Substitutions in a minibinder against Candida albicans ribosomal protein uL1

The target is uL1, a protein of the large ribosomal subunit of Candida albicans. The site is a patch of hydrophobic side chains and prolines, bordered by helices and loops rich in lysine and arginine. The binder is a three-helix minibinder of 92 residues.

The target sequence is: MSKITSSGVRENVHKLLEYSTETKKRNFLETVELQVGLKNYDPQRDKRFSGTLKLPQVPRPNMTICIFGDAFDVDRAKSLGVDAMSVDDLKKLNKNKKLIKKLAKKYNAFIASEVLIKQIPRLLGPTLSKAGKFPTPVSHNDDLYSKVTDVKSTIKFQLKKVLCLAVAVGNVDMEEDVLVNQIMMAANFLVSLLKKNWQNVGSLVIKSTMGPSFRIY

The starting binder sequence is: GYFDPDEDDRVWYRRYQRWFERAEDIAGDYERELLENARDPRRVRRIIRRAMRDLRELFERNRSIFGDDDDYLEDLLEDYREDMEELVRENQ

Predicted structure:
Amino acid sequence: MSKITSSGVRENVHKLLEYSTETKKRNFLETVELQVGLKNYDPQRDKRFSGTLKLPQVPRPNMTICIFGDAFDVDRAKSLGVDAMSVDDLKKLNKNKKLIKKLAKKYNAFIASEVLIKQIPRLLGPTLSKAGKFPTPVSHNDDLYSKVTDVKSTIKFQLKKVLCLAVAVGNVDMEEDVLVNQIMMAANFLVSLLKKNWQNVGSLVIKSTMGPSFRIY
Amino acid sequence: GYFDPDEDDRVWYRRYQRWFERAEDIAGDYERELLENARDPRRVRRIIRRAMRDLRELFERNRSIFGDDDDYLEDLLEDYREDMEELVRENQ
């Protein structure tokens, strides 16, 4: 049984949006994050988890994406105004770890032509994978705009070294109802990944980029 | 292992992701042990040695993902080693 309600979440979303629009409006579009504190979880004994969830609306519309593409996908990416790199561009990096780490920081996510996907580790080494940014494949039959939108709409929960997780669930320009729904979806999805479900959740907090935290659990 | 040239790209992608998640789990377990022992250089060296052994074993059991690409294996192991050494330095 869910331990949070839409009405409880809505109260805190309202306060968050009011702060970002009335108290301290920023010069940039603030992201809304769901921050999770775990409890009753032993990182040394309990199974790690990861999972992805596609949200109905893009949490970060200005999310930066780069396409690793063959000629067809590079051309489509250029037509959409999305940055792209050809196989030759990737070869020029010459597996230079420093340059590839810089690339990984420059872009929030990567998409690659499906036909190139097996070559990516050989071209770039393990650096993108270790950053959690190994590219998502796209086929020539896929609509690239839709694929970019899907990638921007997908959030990933991955427990690594710490018992705190943060995922983007929306932004301060979203309608209140939409943001509430996306927070509820994200929280319930996370709970479904946990062995003890709500018994593993110590806290749930929502926060805009530069704003105060609002506890919803 | 034997490379399968007929393997579908999407099947390969899922195998690669699953393998890498397992590698990250192994590294994460050792990194937590490193944090508990960051001020003991002898234990740090033993922990890192065990981590590298286990990661190499995982790669060897799944070599069909990469065939005979020993350069990728060594790059992966070096990246994990460097990350673990940095973690220790940051927590001394």

In the starting complex, binder helix 1 runs from target E114 and K118, across target I117, P121 and F134, to the target loop carrying Q44 and R48. Binder helix 2 and the loop after it meet target R122, while helix 3 lies by target K97, P126 and K130.

Every structure and change in binding described here is computed, not measured. Each variant is built on the best design so far, the baseline, and compared with it. Substitutions are always in the binder.

Changing F to M at position 20, in helix 1, is predicted to leave the stability of the complex about unchanged. The phenylalanine rests against target S129 and K130, and the methionine keeps only the S129 contact. Nearby, binder E21 and E24 lose their polar links to target S50 and K160. Neither the ring nor those links appear to contribute much, and the baseline keeps F20.

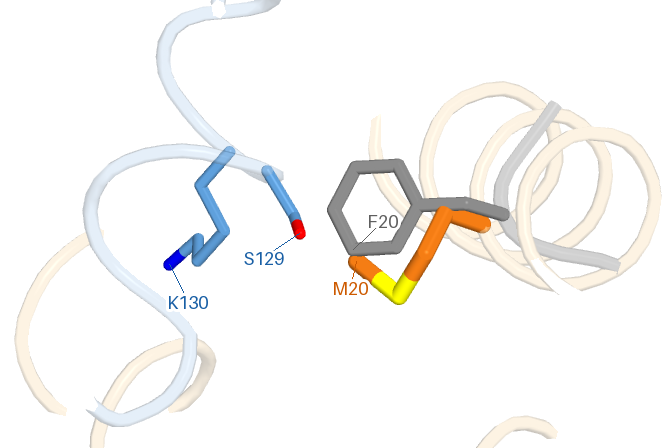
F to M at binder position 20, with the old side chain in gray, the new one in orange and target S129 and K130 in blue. These views use one predicted model apiece and draw its polar contacts as dashes; the text follows the consensus of the predictions, so the two can differ.

For W to M at position 12 together with F to Y at position 66, the calculation suggests far poorer binding. In the baseline, binder W12 in helix 1 lies against target I117, K118, P121 and F134. Binder F66 in helix 2 touches the same proline and makes a backbone hydrogen bond to target R122. The variant cannot be placed reliably on the target, so there are no new contacts to inspect. Losing the broad indole surface is a plausible cause, but the two substitutions are not separated here. Neither is kept.

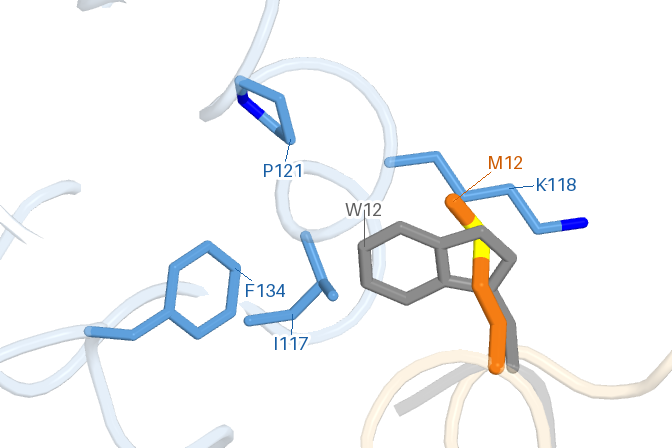
W to M at binder position 12, with target I117, K118, P121 and F134.

With W to Q at position 12 alone, predicted binding comes out far weaker than for the baseline. Glutamine makes a hydrogen bond to target K118 but gives up all of the tryptophan's packing. This variant isolates the position, and I infer that the hydrophobic patch needs a large nonpolar surface for which a hydrogen bond is poor compensation. That would also fit the result with the smaller methionine. Binder W12 stays.

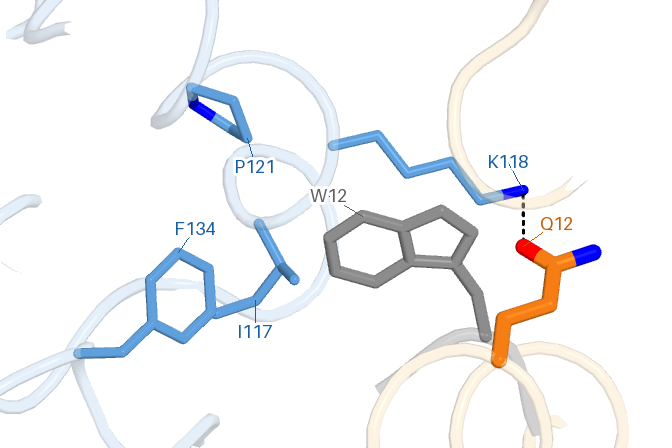
W to Q at binder position 12, with target I117, K118, P121 and F134.

Next come D to I at position 9 and E to W at position 24, both in helix 1, and predicted binding holds. Binder D9 forms a salt bridge with target K118 but sits near the like charge of target E114. Isoleucine removes both the attraction and the repulsion, and touches target E114, I117, K118 and P137. At position 24, a salt bridge to target K160 gives way to tryptophan packing against target F49 and K130. The binder also shifts on the target, so gains and losses may cancel. The baseline is unchanged.

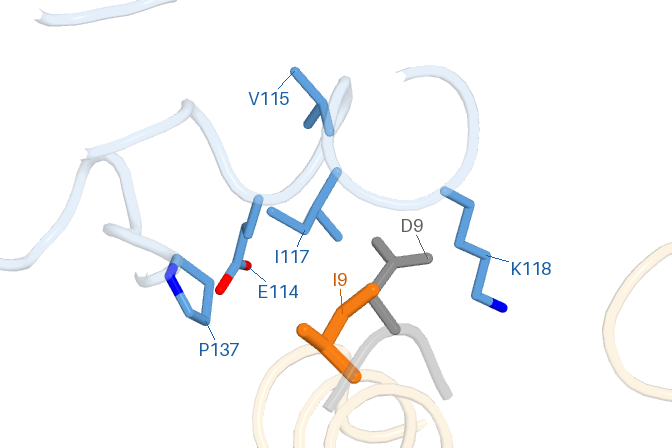
D to I at binder position 9, with target E114, V115, I117, K118 and P137.

Combining E to D at position 7 with E to Y at position 31 greatly stabilizes the modelled complex. Both lie in helix 1. Binder E7 has a backbone hydrogen bond to target K118, whereas the aspartate has no persistent partner. Binder E31 pairs with target K161, whereas the tyrosine only grazes target K130 and K161. Elsewhere, binder D6 comes against target E114 and binder R32 against target Q44. These contacts do not explain so large a gain, and neither substitution can be credited alone. Both enter the new baseline.

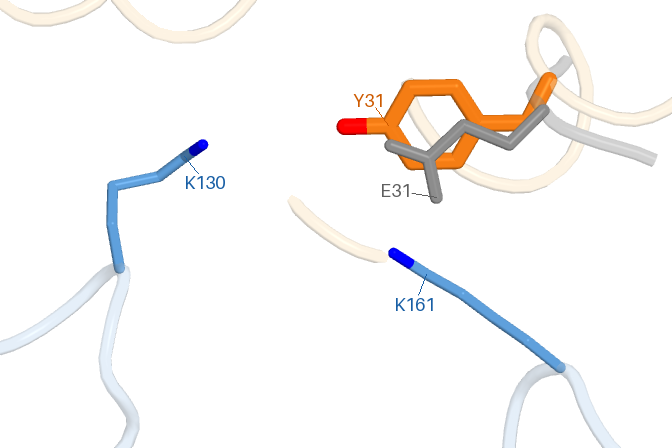
E to Y at binder position 31, with target K130 and K161.

Modelling D to E at position 25 with D to E at position 71 suggests essentially unchanged binding. Each acid grows by one methylene. In helix 1, position 25 loses its marginal contact with target R48. In helix 3, position 71 goes from brushing target K95 to lying against it in a salt bridge. The new ion pair brings no evident net benefit, perhaps because water competes well for charges on a protein surface. Neither substitution is carried forward.

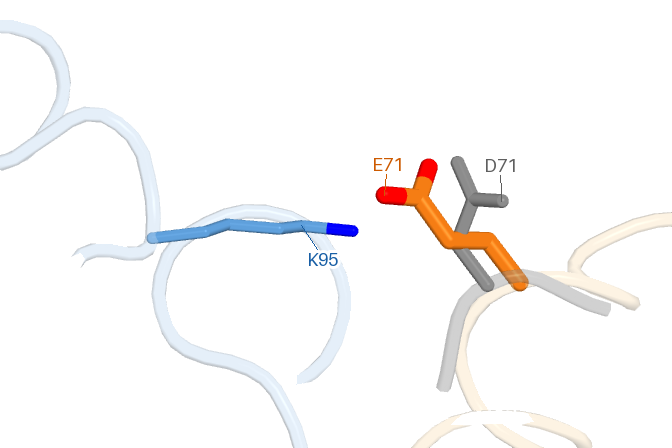
D to E at binder position 71, with target K95.

With Y to W at position 13, computed binding is about equal to the baseline's. The tyrosine, next to binder W12 in helix 1, covers target I117, F134 and P137. Tryptophan keeps those contacts, adds target T136 and makes a hydrogen bond to the backbone of target P135. There is room for the larger ring, but tyrosine seems already to supply the useful packing, and it remains in the baseline.

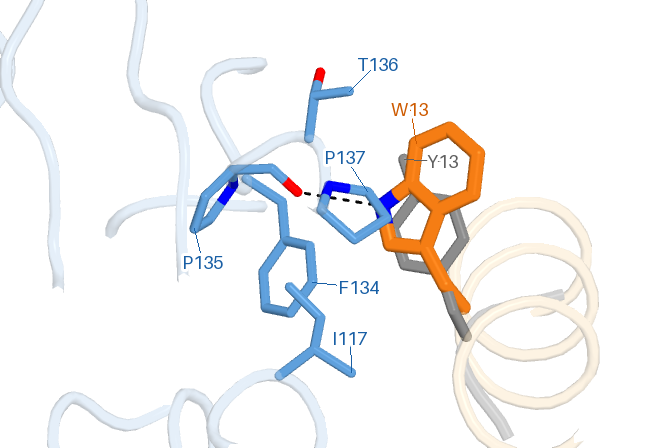
Y to W at binder position 13, with target I117, F134, P135, T136 and P137.

The next substitution is D to H at position 6, and predicted binding holds steady. Early in helix 1, the aspartate touches target E114, placing two negative charges together, while the histidine has no lasting contact with the target. Any relief of repulsion may be offset by lost packing, or the position may simply matter little. The baseline keeps D6.

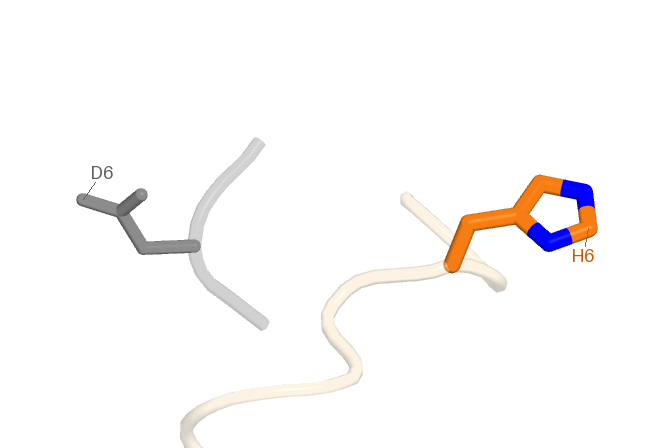
D to H at binder position 6, with the old binder laid onto the new pose and no target residue close enough to draw.

Changing E to R at position 36 along with D to M at position 79 is predicted to stabilize the complex slightly. In helix 1, the glutamate hardly reaches target Q44. The arginine lies against that residue and hydrogen bonds to its backbone, though it also approaches the positive charge of target R45. In helix 3, the aspartate's salt bridge to target K97 is replaced by methionine packing against target P126, T127 and K130. Binder R32 also gains contact with target R45 and D46. A closer fit at either place could account for the gain, and both substitutions join the baseline.

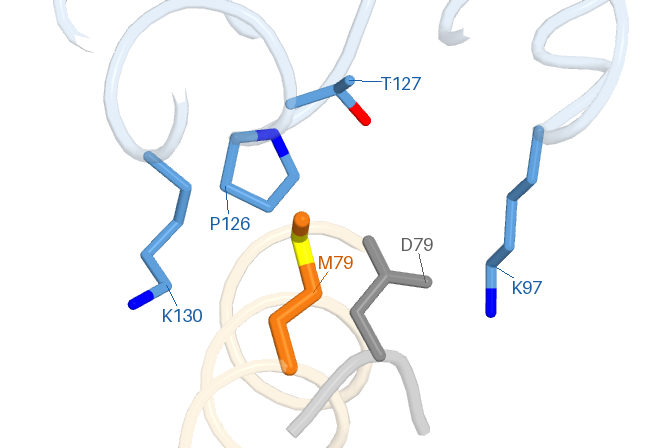
D to M at binder position 79, with target K97, P126, T127 and K130.

For D to N at position 69 with Y to N at position 80, the prediction suggests no real change in binding. In the binder loop, the neutral asparagine at 69 still touches target R122 but loses the aspartate's salt bridge to target K95. In helix 3, position 80 trades ring packing against target K130 for a hydrogen bond to the same lysine. Both positions appear tolerant, although opposing effects could be hidden in the pair. The baseline stays as it is.

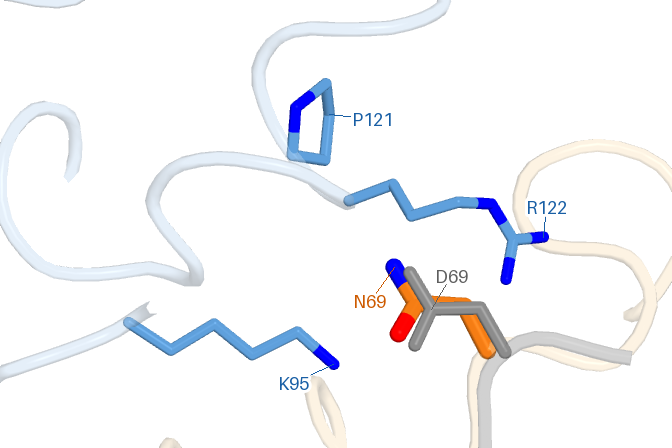
D to N at binder position 69, with target K95, P121 and R122.

With D to P at position 9 and D to E at position 71, modelled binding comes out level with the baseline. Proline stays in contact with target E114 without the charge repulsion, and loses the salt bridge to target K118. It is probably tolerated because it sits near the start of helix 1, where proline is less disruptive than in mid-helix. Binder E71 again pairs with target K95, again with no net gain. Neither is retained.

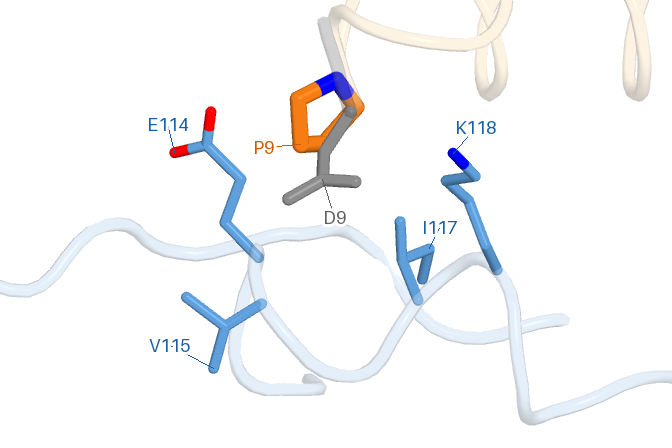
D to P at binder position 9, with target E114, V115, I117 and K118.

Then comes Y to E at position 31, and predicted binding improves slightly. The tyrosine now leans on target R48, and glutamate turns that contact into a salt bridge, a reasonable match for this basic loop. This restores the starting residue, though with a different partner from the original target K161. Tyrosine is therefore unnecessary in this background. That hints that binder D7 matters in the earlier large gain, but positions 36 and 79 have changed since, so the point remains open. This variant becomes the baseline.

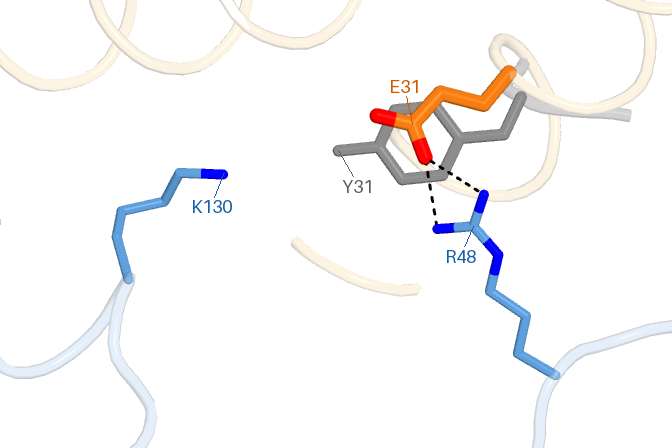
Y to E at binder position 31, with target R48 and K130.

Changing Y to S at position 16 destabilizes the predicted complex. One helical turn from binder W12, the tyrosine lays its ring against target P121 and F134 and hydrogen bonds to target S129. Serine also has a hydroxyl, but it is much shorter and makes no stable contact. Binder Y13 loses its hold on target I117 as well, and binder F20 on target K130. The ring probably both covers the hydrophobic patch and helps to seat its neighbours. The baseline keeps Y16.

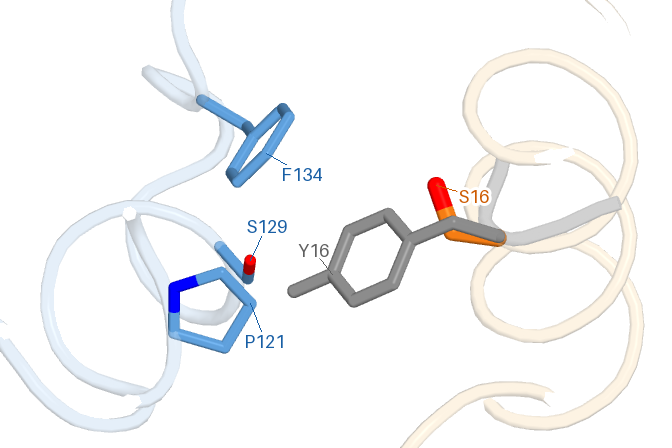
Y to S at binder position 16, with target P121, S129 and F134.

Modelling E to D at position 31 with R to D at position 32 suggests poorer binding. The shorter acid at 31 leaves target R48 and pairs with target K161. Binder R32 lies along target Q44, R45, D46 and K47, and the aspartate exchanges all that packing for a salt bridge to target R48. Binder L35 also loses target Q44. I suspect that the long arginine's fit against this loop is worth more than a complementary charge, although position 31 may share the responsibility. Neither substitution is kept.

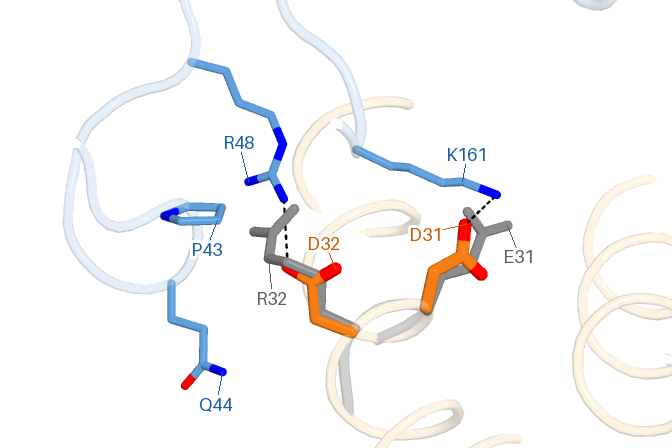
R to D at binder position 32 and E to D at position 31, with the old binder laid onto the new pose and target P43, Q44, R48 and K161.

With F to N at position 20 and D to E at position 75, binding is expected to be about the same as for the baseline. Asparagine only skims target S129, where phenylalanine touches both target S129 and K130, so the ring again looks dispensable. In helix 3, glutamate at 75 keeps the aspartate's contacts with target K97 and P126 but loses the salt bridge to that lysine, at no apparent net cost. The baseline stands.

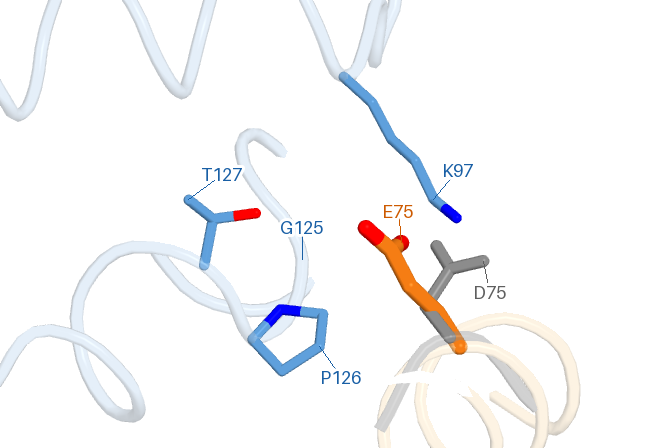
D to E at binder position 75, with target K97, G125, P126 and T127.

The best design overall is the variant that restores glutamate at position 31. It differs from the start by E to D at position 7, E to R at position 36 and D to M at position 79. It is predicted to bind far better than the starting binder, and its interface is modelled with confidence.

Its sequence is: GYFDPDDDDRVWYRRYQRWFERAEDIAGDYERELLRNARDPRRVRRIIRRAMRDLRELFERNRSIFGDDDDYLEDLLEMYREDMEELVRENQ

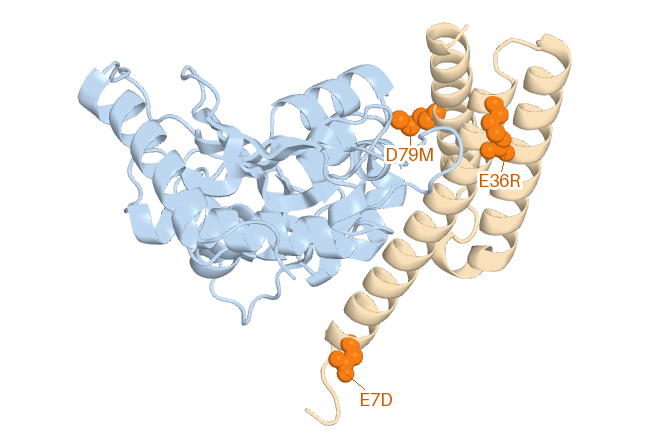
The whole final complex, with the target in pale blue, the binder in pale orange and the side chains that differ from the start as orange spheres.

The predictions favor, above all, an aromatic face on binder helix 1 against target I117, P121 and F134. Tryptophan at position 12 has the strongest support, followed by tyrosine at 16, while position 13 accepts either ring. Against the target loop from Q44 to R48, they favor glutamate at 31 to pair with target R48 and long arginines at 32 and 36 to lie along the loop. In helix 3, they favor methionine at 79 against target P126, T127 and K130. The evidence for binder positions 32, 36 and 79 comes only from paired substitutions, as does that for aspartate at 7, which is worth keeping although no direct contact explains it.

The changes to avoid are smaller or more polar side chains at binder positions 12 and 16, and short acids at 31 and 32 together. Positions 6, 9 and 20 tolerate the replacements tried. Although the site is rich in positive charge, an extra salt bridge at its edge does not reliably improve predicted binding, so the predictions favor preserving the aromatic packing first and matching charges around it second.